The target was a high-potential iron-sulfur protein from Verrucomicrobiota.

Target sequence: MNNRRQFLSRLVAGVPATMAGLAIAQTPPPPPVVKLEESDPVAMALGYKTDTTKVDSTKYPQHKPDQICADCALLTGAVKDGYAPCSAFGNKLVTEKGWCSVYVKRPEPAK

Starting minibinder: QDRSRSRWYRLTIVIWRNKDDPNSYDYNAVVIRRDGRRETFTVDVRRKSRNTFEATVERRGRRMRFTFNFDPDKGEPQAFTIRFRFPPQ

Folding the sequences together gives this model.
């Protein structure tokens, strides 16, 4: 038999007794709360700057100074203390005044 | 099909060589609808030859495939952007 059963034996041994408490043991780990660094490899590849006014407009001619992460459609949470989680970076925290090359303005609700 | 302009998408792929396995690669993919509406996609990136990769984008049973070049011997991450729309059914 294969040697990968190190954890399987322990899991199986607890099956009948632990089924009543499975909801507690099945709590997913909390998502990481990590600030995105400009030096992050994905951040560098997408041209992320913590300040939109520092973006190199010759490299990113689509960039406009009024584009900021705070109104980007890719945020997955609200801005808190100047930071928000962004789906382009695995929910790492981007700055509210930042920018990256996949920026897209959140659509406004119809009036 | 008057509204087909609003259904343009932009796929951006960031790809780099895996630090711990130089024969492997890692990637992150972002698909954006031009009008900013969020939608769910499946993106798969596969190596086809030494420097040629294929991205497959799927949404609701519709599939698009794109090829791009990436040199895995360069250690730095690279980003590729492709604009597309799904063809009419």
């Amino acid at each position: 038999m294969n040697n990968r059963r190190q954890f399987l034996s322990r899991l199986v041994a607890g099956v009948p007794a632990t089924m009543a408490g499975l909801a507690i043991a099945q709590t997913p780990p909390p998502p990481p709360v990590v600030k995105l660094e400009e030096s992050d490899p994905v951040a560098m590849a997408l041209g992320y700057k913590t300040d939109t006014t520092k973006v190199d407009s010759t490299k990113y001619p689509q960039h406009k100074p009024d584009q900021i992460c705070a109104d980007c459609a890719l945020l997955t949470g609200a801005v808190k203390d100047g930071y928000a989680p962004c789906s382009a970076f695995g929910n790492k925290l981007v700055t509210e005044k930042g920018w990256c090359s996949v920026y897209v303005k959140r659509p406004e609700p119809a009036k | 099909q008057d509204r087909s302009r609003s259904r343009w998408y932009r796929l951006t792929i960031v790809i780099w060589r895996n630090k711990d396995d130089p024969n492997s690669y890692d990637y992150n993919a972002v698909v954006i609808r031009r009008d900013g509406r969020r939608e769910t996609f499946t993106v798969d990136v596969r190596r086809k030859s030494r420097n040629t990769f294929e991205a497959t984008v799927e949404r609701r049973g519709r599939r698009m495939r794109f090829t791009f070049n990436f040199d895995p011997d360069k250690g730095e991450p690279q980003a590729f952007t492709i604009r597309f729309r799904f063809p009419p059914q």

All structures and binding effects described here were computed, not measured.

The first mutant was Ala29→Asp + Ala79→Arg + Arg83→His, all in binder strands. Only Ala79 had a steady contact, with the target's helical Ala45. With these swaps, predicted engagement was enhanced, and they were carried forward. The binder shifted, and Arg79 hydrogen-bonded to the Ala45 backbone and lay against Leu46, while Asp29 and His83 made no steady contact. Elsewhere, binder Arg10 gained target Val102, binder Ile32 lost it, and binder Asp44 formed a salt bridge with target Arg5. Arginine's reach may have helped, but no swap was tested alone.

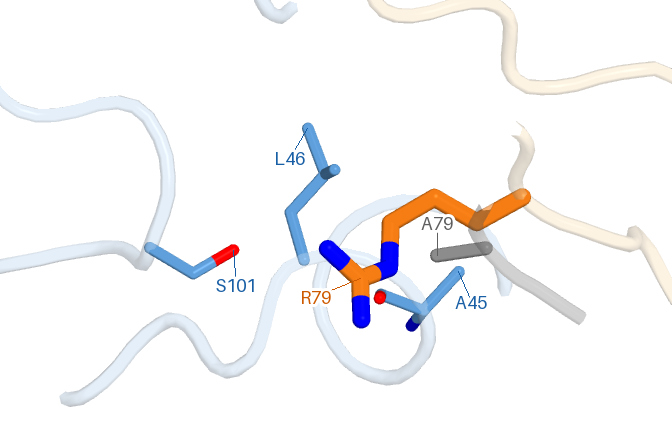
Ala79→Arg near Ala45, Leu46 and Ser101, with the old side chain gray, the new one orange and target residues blue. Throughout, dashed lines are the polar contacts of just the one model drawn; the text goes by what most predictions agree on, which may be fewer bonds.

Trp16→Pro replaced a first-strand residue that rested on target Val42. The model indicated a greatly weakened interface, and tryptophan stayed. No reliable binding arrangement emerged. Proline offers less nonpolar surface and lacks the backbone NH used in strand pairing, so both contact and fold may have suffered.

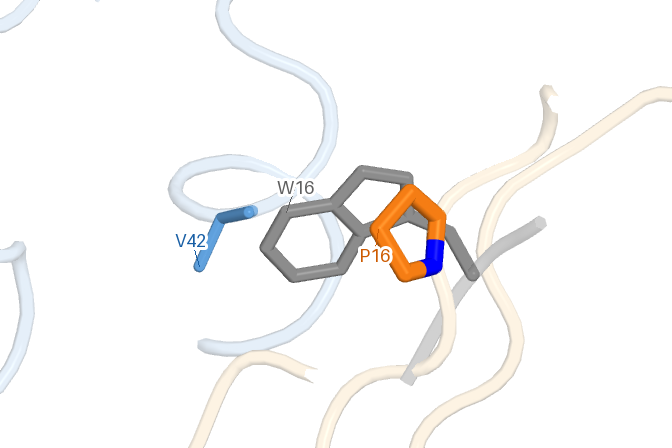
Trp16→Pro, overlaid on the earlier pose, beside target Val42.

Asp21→Tyr altered a binder loop position with no steady target contact. The swap was predicted to enhance affinity and joined the best design so far. Tyr21 made no steady contact either, and binder Arg79 lost its packing on target Leu46, so the contacts did not explain the gain.

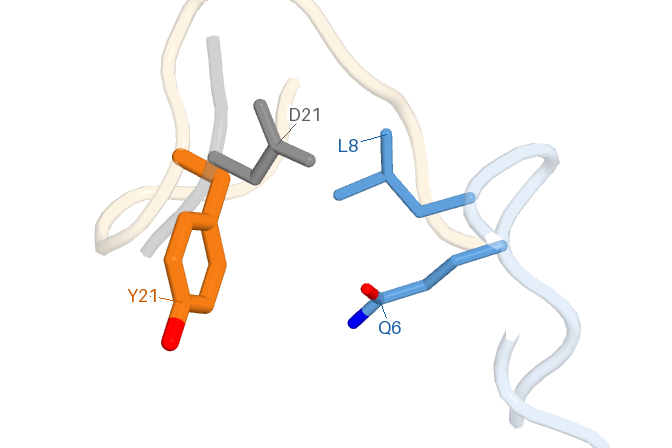
Asp21→Tyr near target Gln6 and Leu8, with the old binder overlaid on the new pose.

Tyr27→Asp changed a second-strand residue that had no consistent partner on the target. Once the binder took it on, modelled engagement was severely impaired, and the swap was dropped. Asp27 found no partner, the binder moved, and Arg79 lost its hydrogen bond to target Ala45. Aspartate is a poor strand former and may have unsettled the sheet.

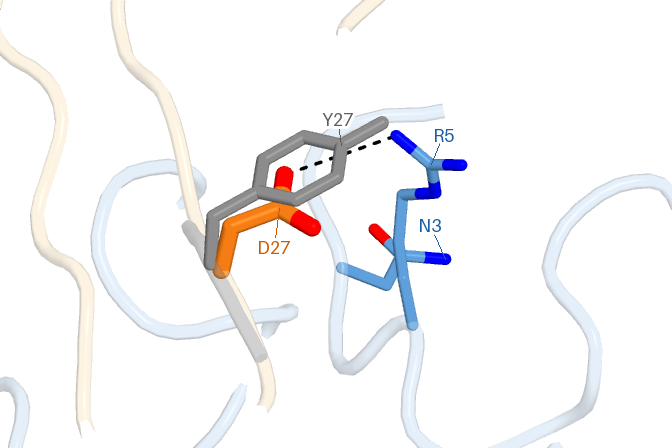
Tyr27→Asp near target Asn3 and Arg5.

Tyr25→Phe removed a hydroxyl from the same strand, at another position without steady target contact. According to the model, it strengthened the interface, and it was kept. Phe25 also stayed clear of the target, but the pose shifted and binder Trp16 gained packing on target Pro41. The benefit was probably indirect.

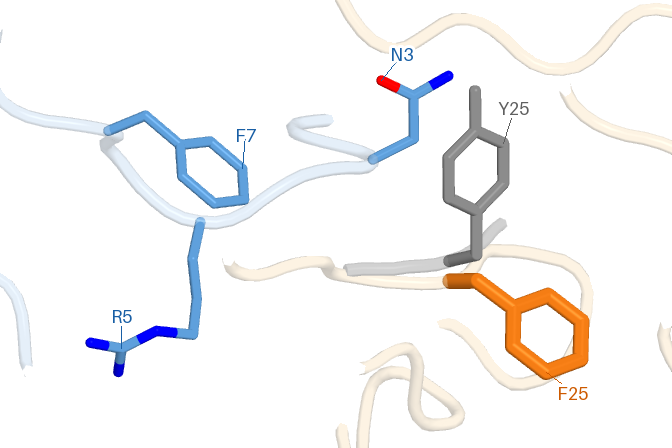
Tyr25→Phe near target Asn3, Arg5 and Phe7.

In Tyr21→Phe + Ser24→His + Asn28→Met, the two loop residues had lacked steady contacts, whereas Asn28, in the second strand, had touched target Val42 and hydrogen-bonded to the Ala88 backbone. The mutant was classed as strongly affinity-reducing in the prediction and was discarded. It could not be placed on the target with confidence. Methionine cannot reproduce the amide's hydrogen bond, a plausible cause, though the loop swaps may have contributed.

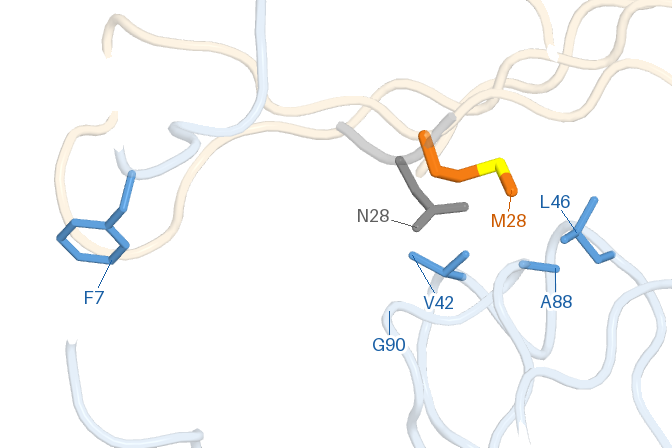
Asn28→Met among target Phe7, Val42, Leu46, Ala88 and Gly90.

Tyr27→His revisited a residue that by now lay against target Arg4. With histidine there, engagement was expected to be much poorer, so tyrosine remained. The Arg4 contact disappeared and the binder shifted. Since aspartate had done badly before that contact was established, the large ring probably also supported the binder's own structure.

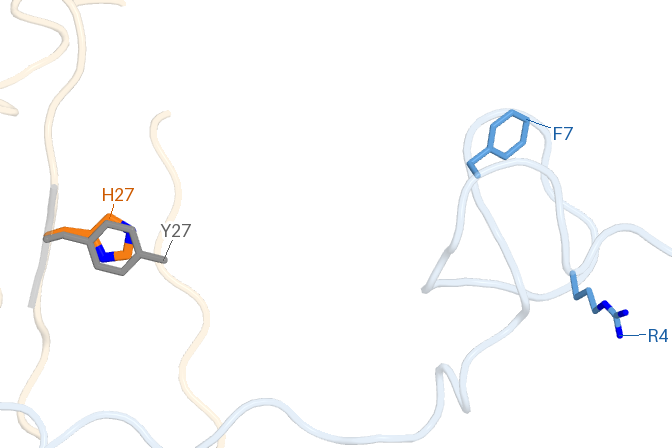
Tyr27→His beside target Arg4 and Phe7.

Ser24→Gln lengthened a loop side chain that had no steady hold on the target. The modelled interface was about as strong as before, and the best design so far kept serine. The pose moved, but Gln24 gained no lasting contact, suggesting room for either polar residue.

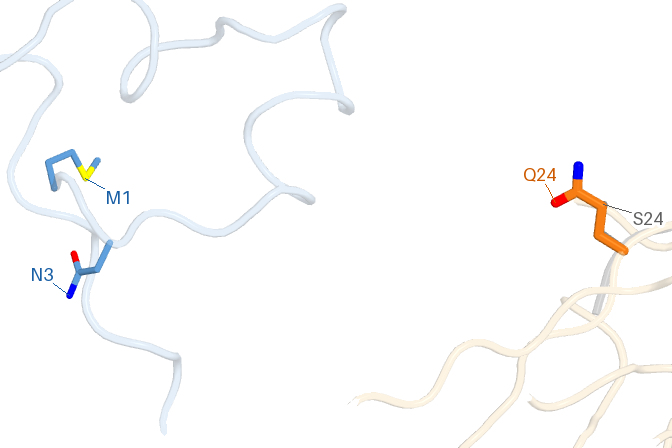
Ser24→Gln near target Met1 and Asn3.

Phe25→Trp + Asp26→Asn + Tyr27→Ser rewrote part of the second strand. Phe25 had lacked a steady contact, Asp26 had grazed target Arg5, and Tyr27 had rested on Arg4. The prediction was a large loss of affinity, and none of the swaps was retained. In the shifted pose, Trp25 had no steady partner, Asn26 brushed target Met1, and Ser27 made a backbone hydrogen bond to Asn2. The result fitted a need for tyrosine's ring at 27, without isolating it.

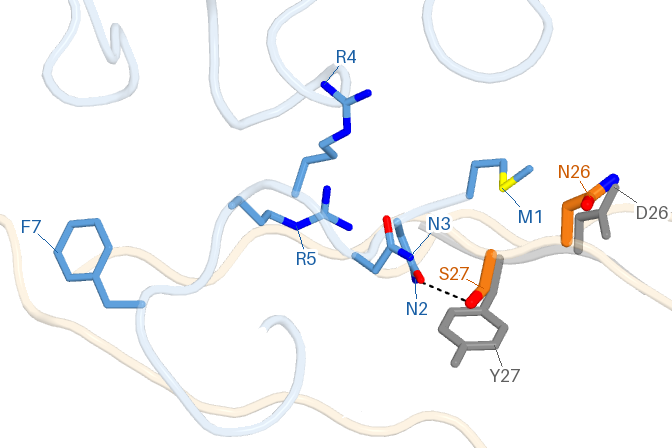
Tyr27→Ser and Asp26→Asn beside target Met1, Asn2, Arg4 and Arg5.

Gly36→Trp added bulk to a binder loop that skimmed target Ala73, Val104, Lys105 and Pro107. Computed engagement fell sharply, and glycine stayed. The mutant had no dependable pose. The indole may have found no room, or the loop may have required backbone angles that glycine adopts most easily.

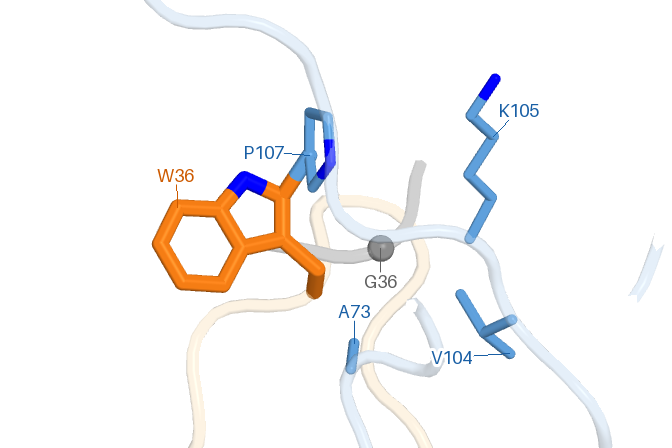
Gly36→Trp near target Ala73, Val104, Lys105 and Pro107.

Arg38→Lys changed a loop residue that hydrogen-bonded to the backbone of target Ala73 and Leu75. The model pointed to a weaker interface, and the swap was set aside. Lysine kept its charge and bonded to the same residues, so the contacts left the decline unexplained.

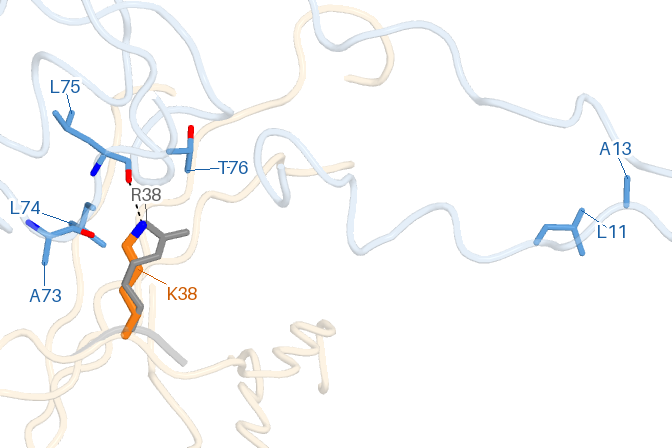
Arg38→Lys beside target Ala73, Leu74, Leu75 and Thr76.

Ile32→Trp enlarged a second-strand residue seated against target Leu74 and Val104. The swap was predicted to reduce affinity greatly and was not adopted. No convincing complex formed. This nonpolar patch probably accommodated a compact branched side chain better than a broad, rigid ring.

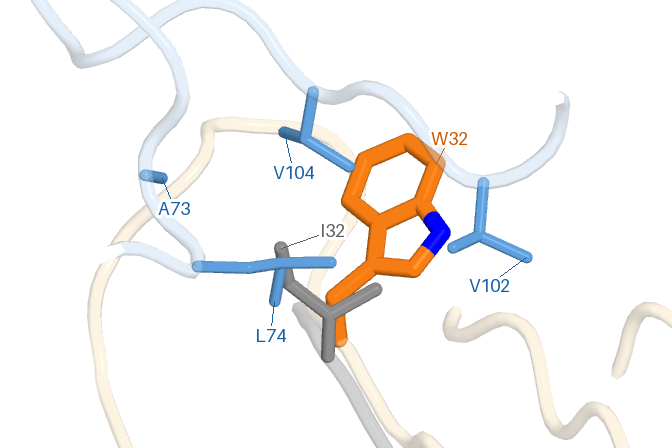
Ile32→Trp among target Ala73, Leu74, Val102 and Val104.

Phe25→Gln put a polar amide in place of a ring that still had no steady target contact. When the binder carried it, expected engagement was badly impaired, and phenylalanine stayed. The binder's placement became uncertain. Together with phenylalanine's advantage over tyrosine, this suggested that a nonpolar ring here helped organize the binder itself.

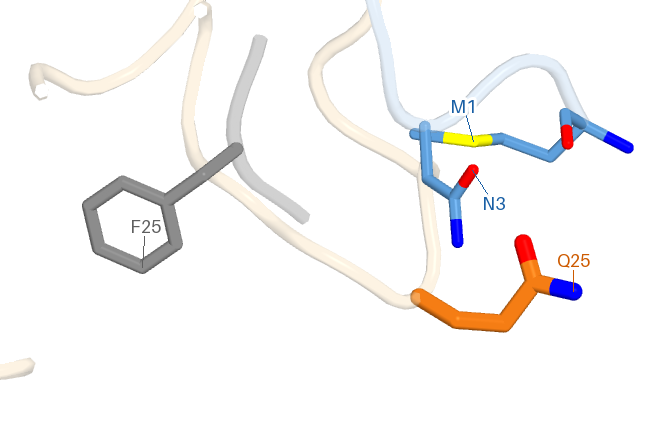
Phe25→Gln, overlaid on the earlier pose, near target Met1 and Asn3.

Thr12→Ile + Arg38→Gln changed the first-strand residue touching target Val102 and the loop residue bonded to Ala73 and Leu75. The modelled interface grew stronger, and the mutant became the best design so far. Ile12 kept the Val102 contact, while Gln38 packed against Ala73 and Leu74 in place of the hydrogen bonds. As the binder shifted, its Ile32 regained Val102, and its Arg37 met target Pro107 and bonded to the Glu108 backbone. Binder Arg10 let go of Val102, and Val30 of Leu74. Isoleucine plausibly suited the nonpolar valine better than threonine did, but the two swaps could not be credited separately.

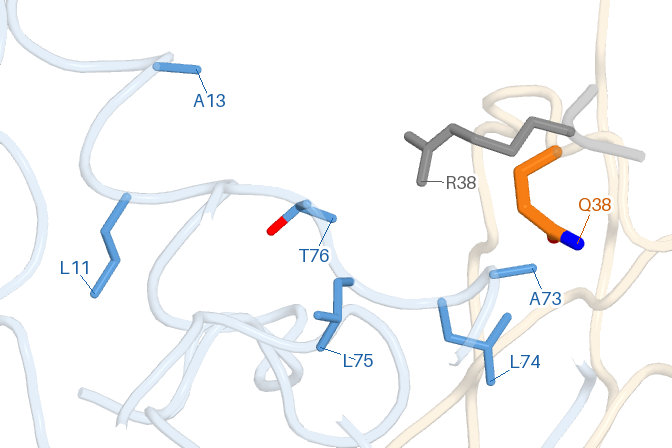
Arg38→Gln beside target Ala73, Leu74, Leu75 and Thr76.

Asn28→Lys + Asp29→Ala + Gln38→Glu altered three contacts: Asn28 with target Val42 and the Ala88 backbone, Asp29 faintly with Ser87, and Gln38 with Ala73 and Leu74. The set was rated strongly affinity-reducing by the calculation and was left behind. No trustworthy pose remained. Losing the short amide at 28 and putting a carboxylate against nonpolar residues at 38 were both possible causes.

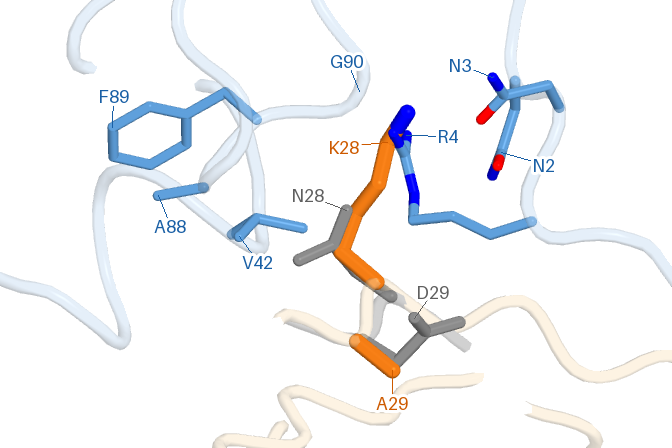
Asn28→Lys and Asp29→Ala, overlaid on the earlier pose, near target Arg4, Val42, Ala88 and Phe89.

Arg79→Phe replaced a sixth-strand side chain that now lay along target Leu46 and hydrogen-bonded to Ser101. With phenylalanine, predicted engagement was far weaker, and arginine was retained. The binder no longer settled into a clear position. The ring could not donate the hydrogen bond and, since the starting design had tolerated alanine, probably also fitted poorly.

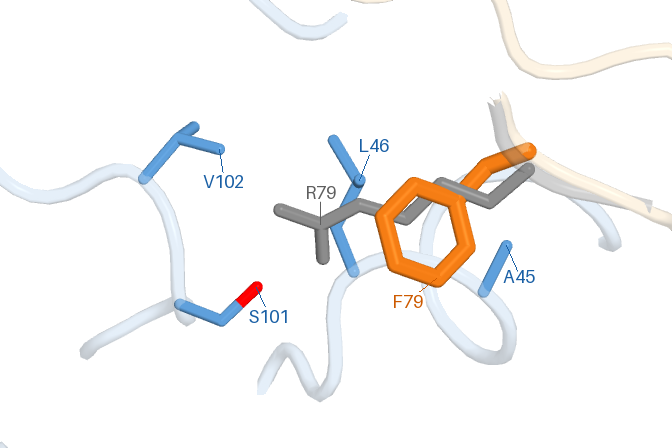
Arg79→Phe, overlaid on the earlier pose, near target Ala45, Leu46, Ser101 and Val102.

The best design overall carried Thr12→Ile, Asp21→Tyr, Tyr25→Phe, Ala29→Asp, Arg38→Gln, Ala79→Arg and Arg83→His. It was predicted to bind far better than the start, with a confidently modelled interface.

Final minibinder: QDRSRSRWYRLIIVIWRNKDYPNSFDYNDVVIRRDGRQETFTVDVRRKSRNTFEATVERRGRRMRFTFNFDPDKGEPQRFTIHFRFPPQ

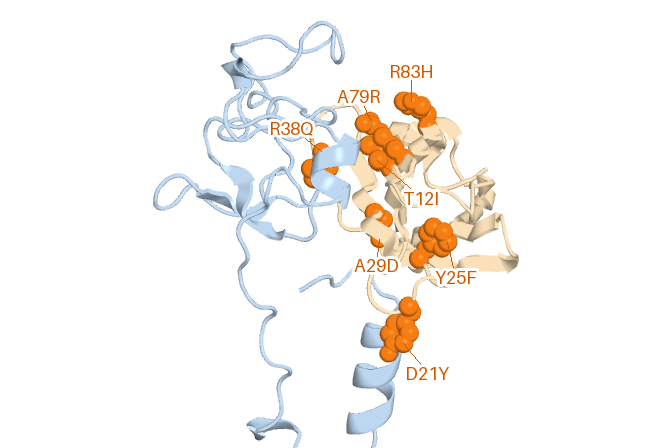
The final complex, with the target pale blue, the binder pale orange and side chains that differ from the start as orange spheres.

The predictions favored a largely nonpolar binder sheet covering two target patches. Binder Val14, Trp16 and Pro77 covered the helical patch of Pro41, Val42, Ala45 and Leu46. Branched aliphatic residues served the loops, with Ile12 on Val102, Val30 on Ala88, and Ile32 on Leu74 and Val102. Hydrogen bonds came from the short amide of Asn28 to the Ala88 backbone and from the long arginines at 37 and 79 to the Glu108 backbone and Ser101. Neutral Gln38, alongside Ile12, suited the surface at Ala73 and Leu74.

The predictions also favored keeping the binder's Phe25 and Tyr27 rings and its small Gly36. They disfavored proline at 16, glutamine at 25, small or polar replacements at 27, lysine in place of arginine at 38, and bulky aromatics at 32, 36 and 79. Replacing Asn28 was likewise disfavored, though it was only tested alongside other swaps.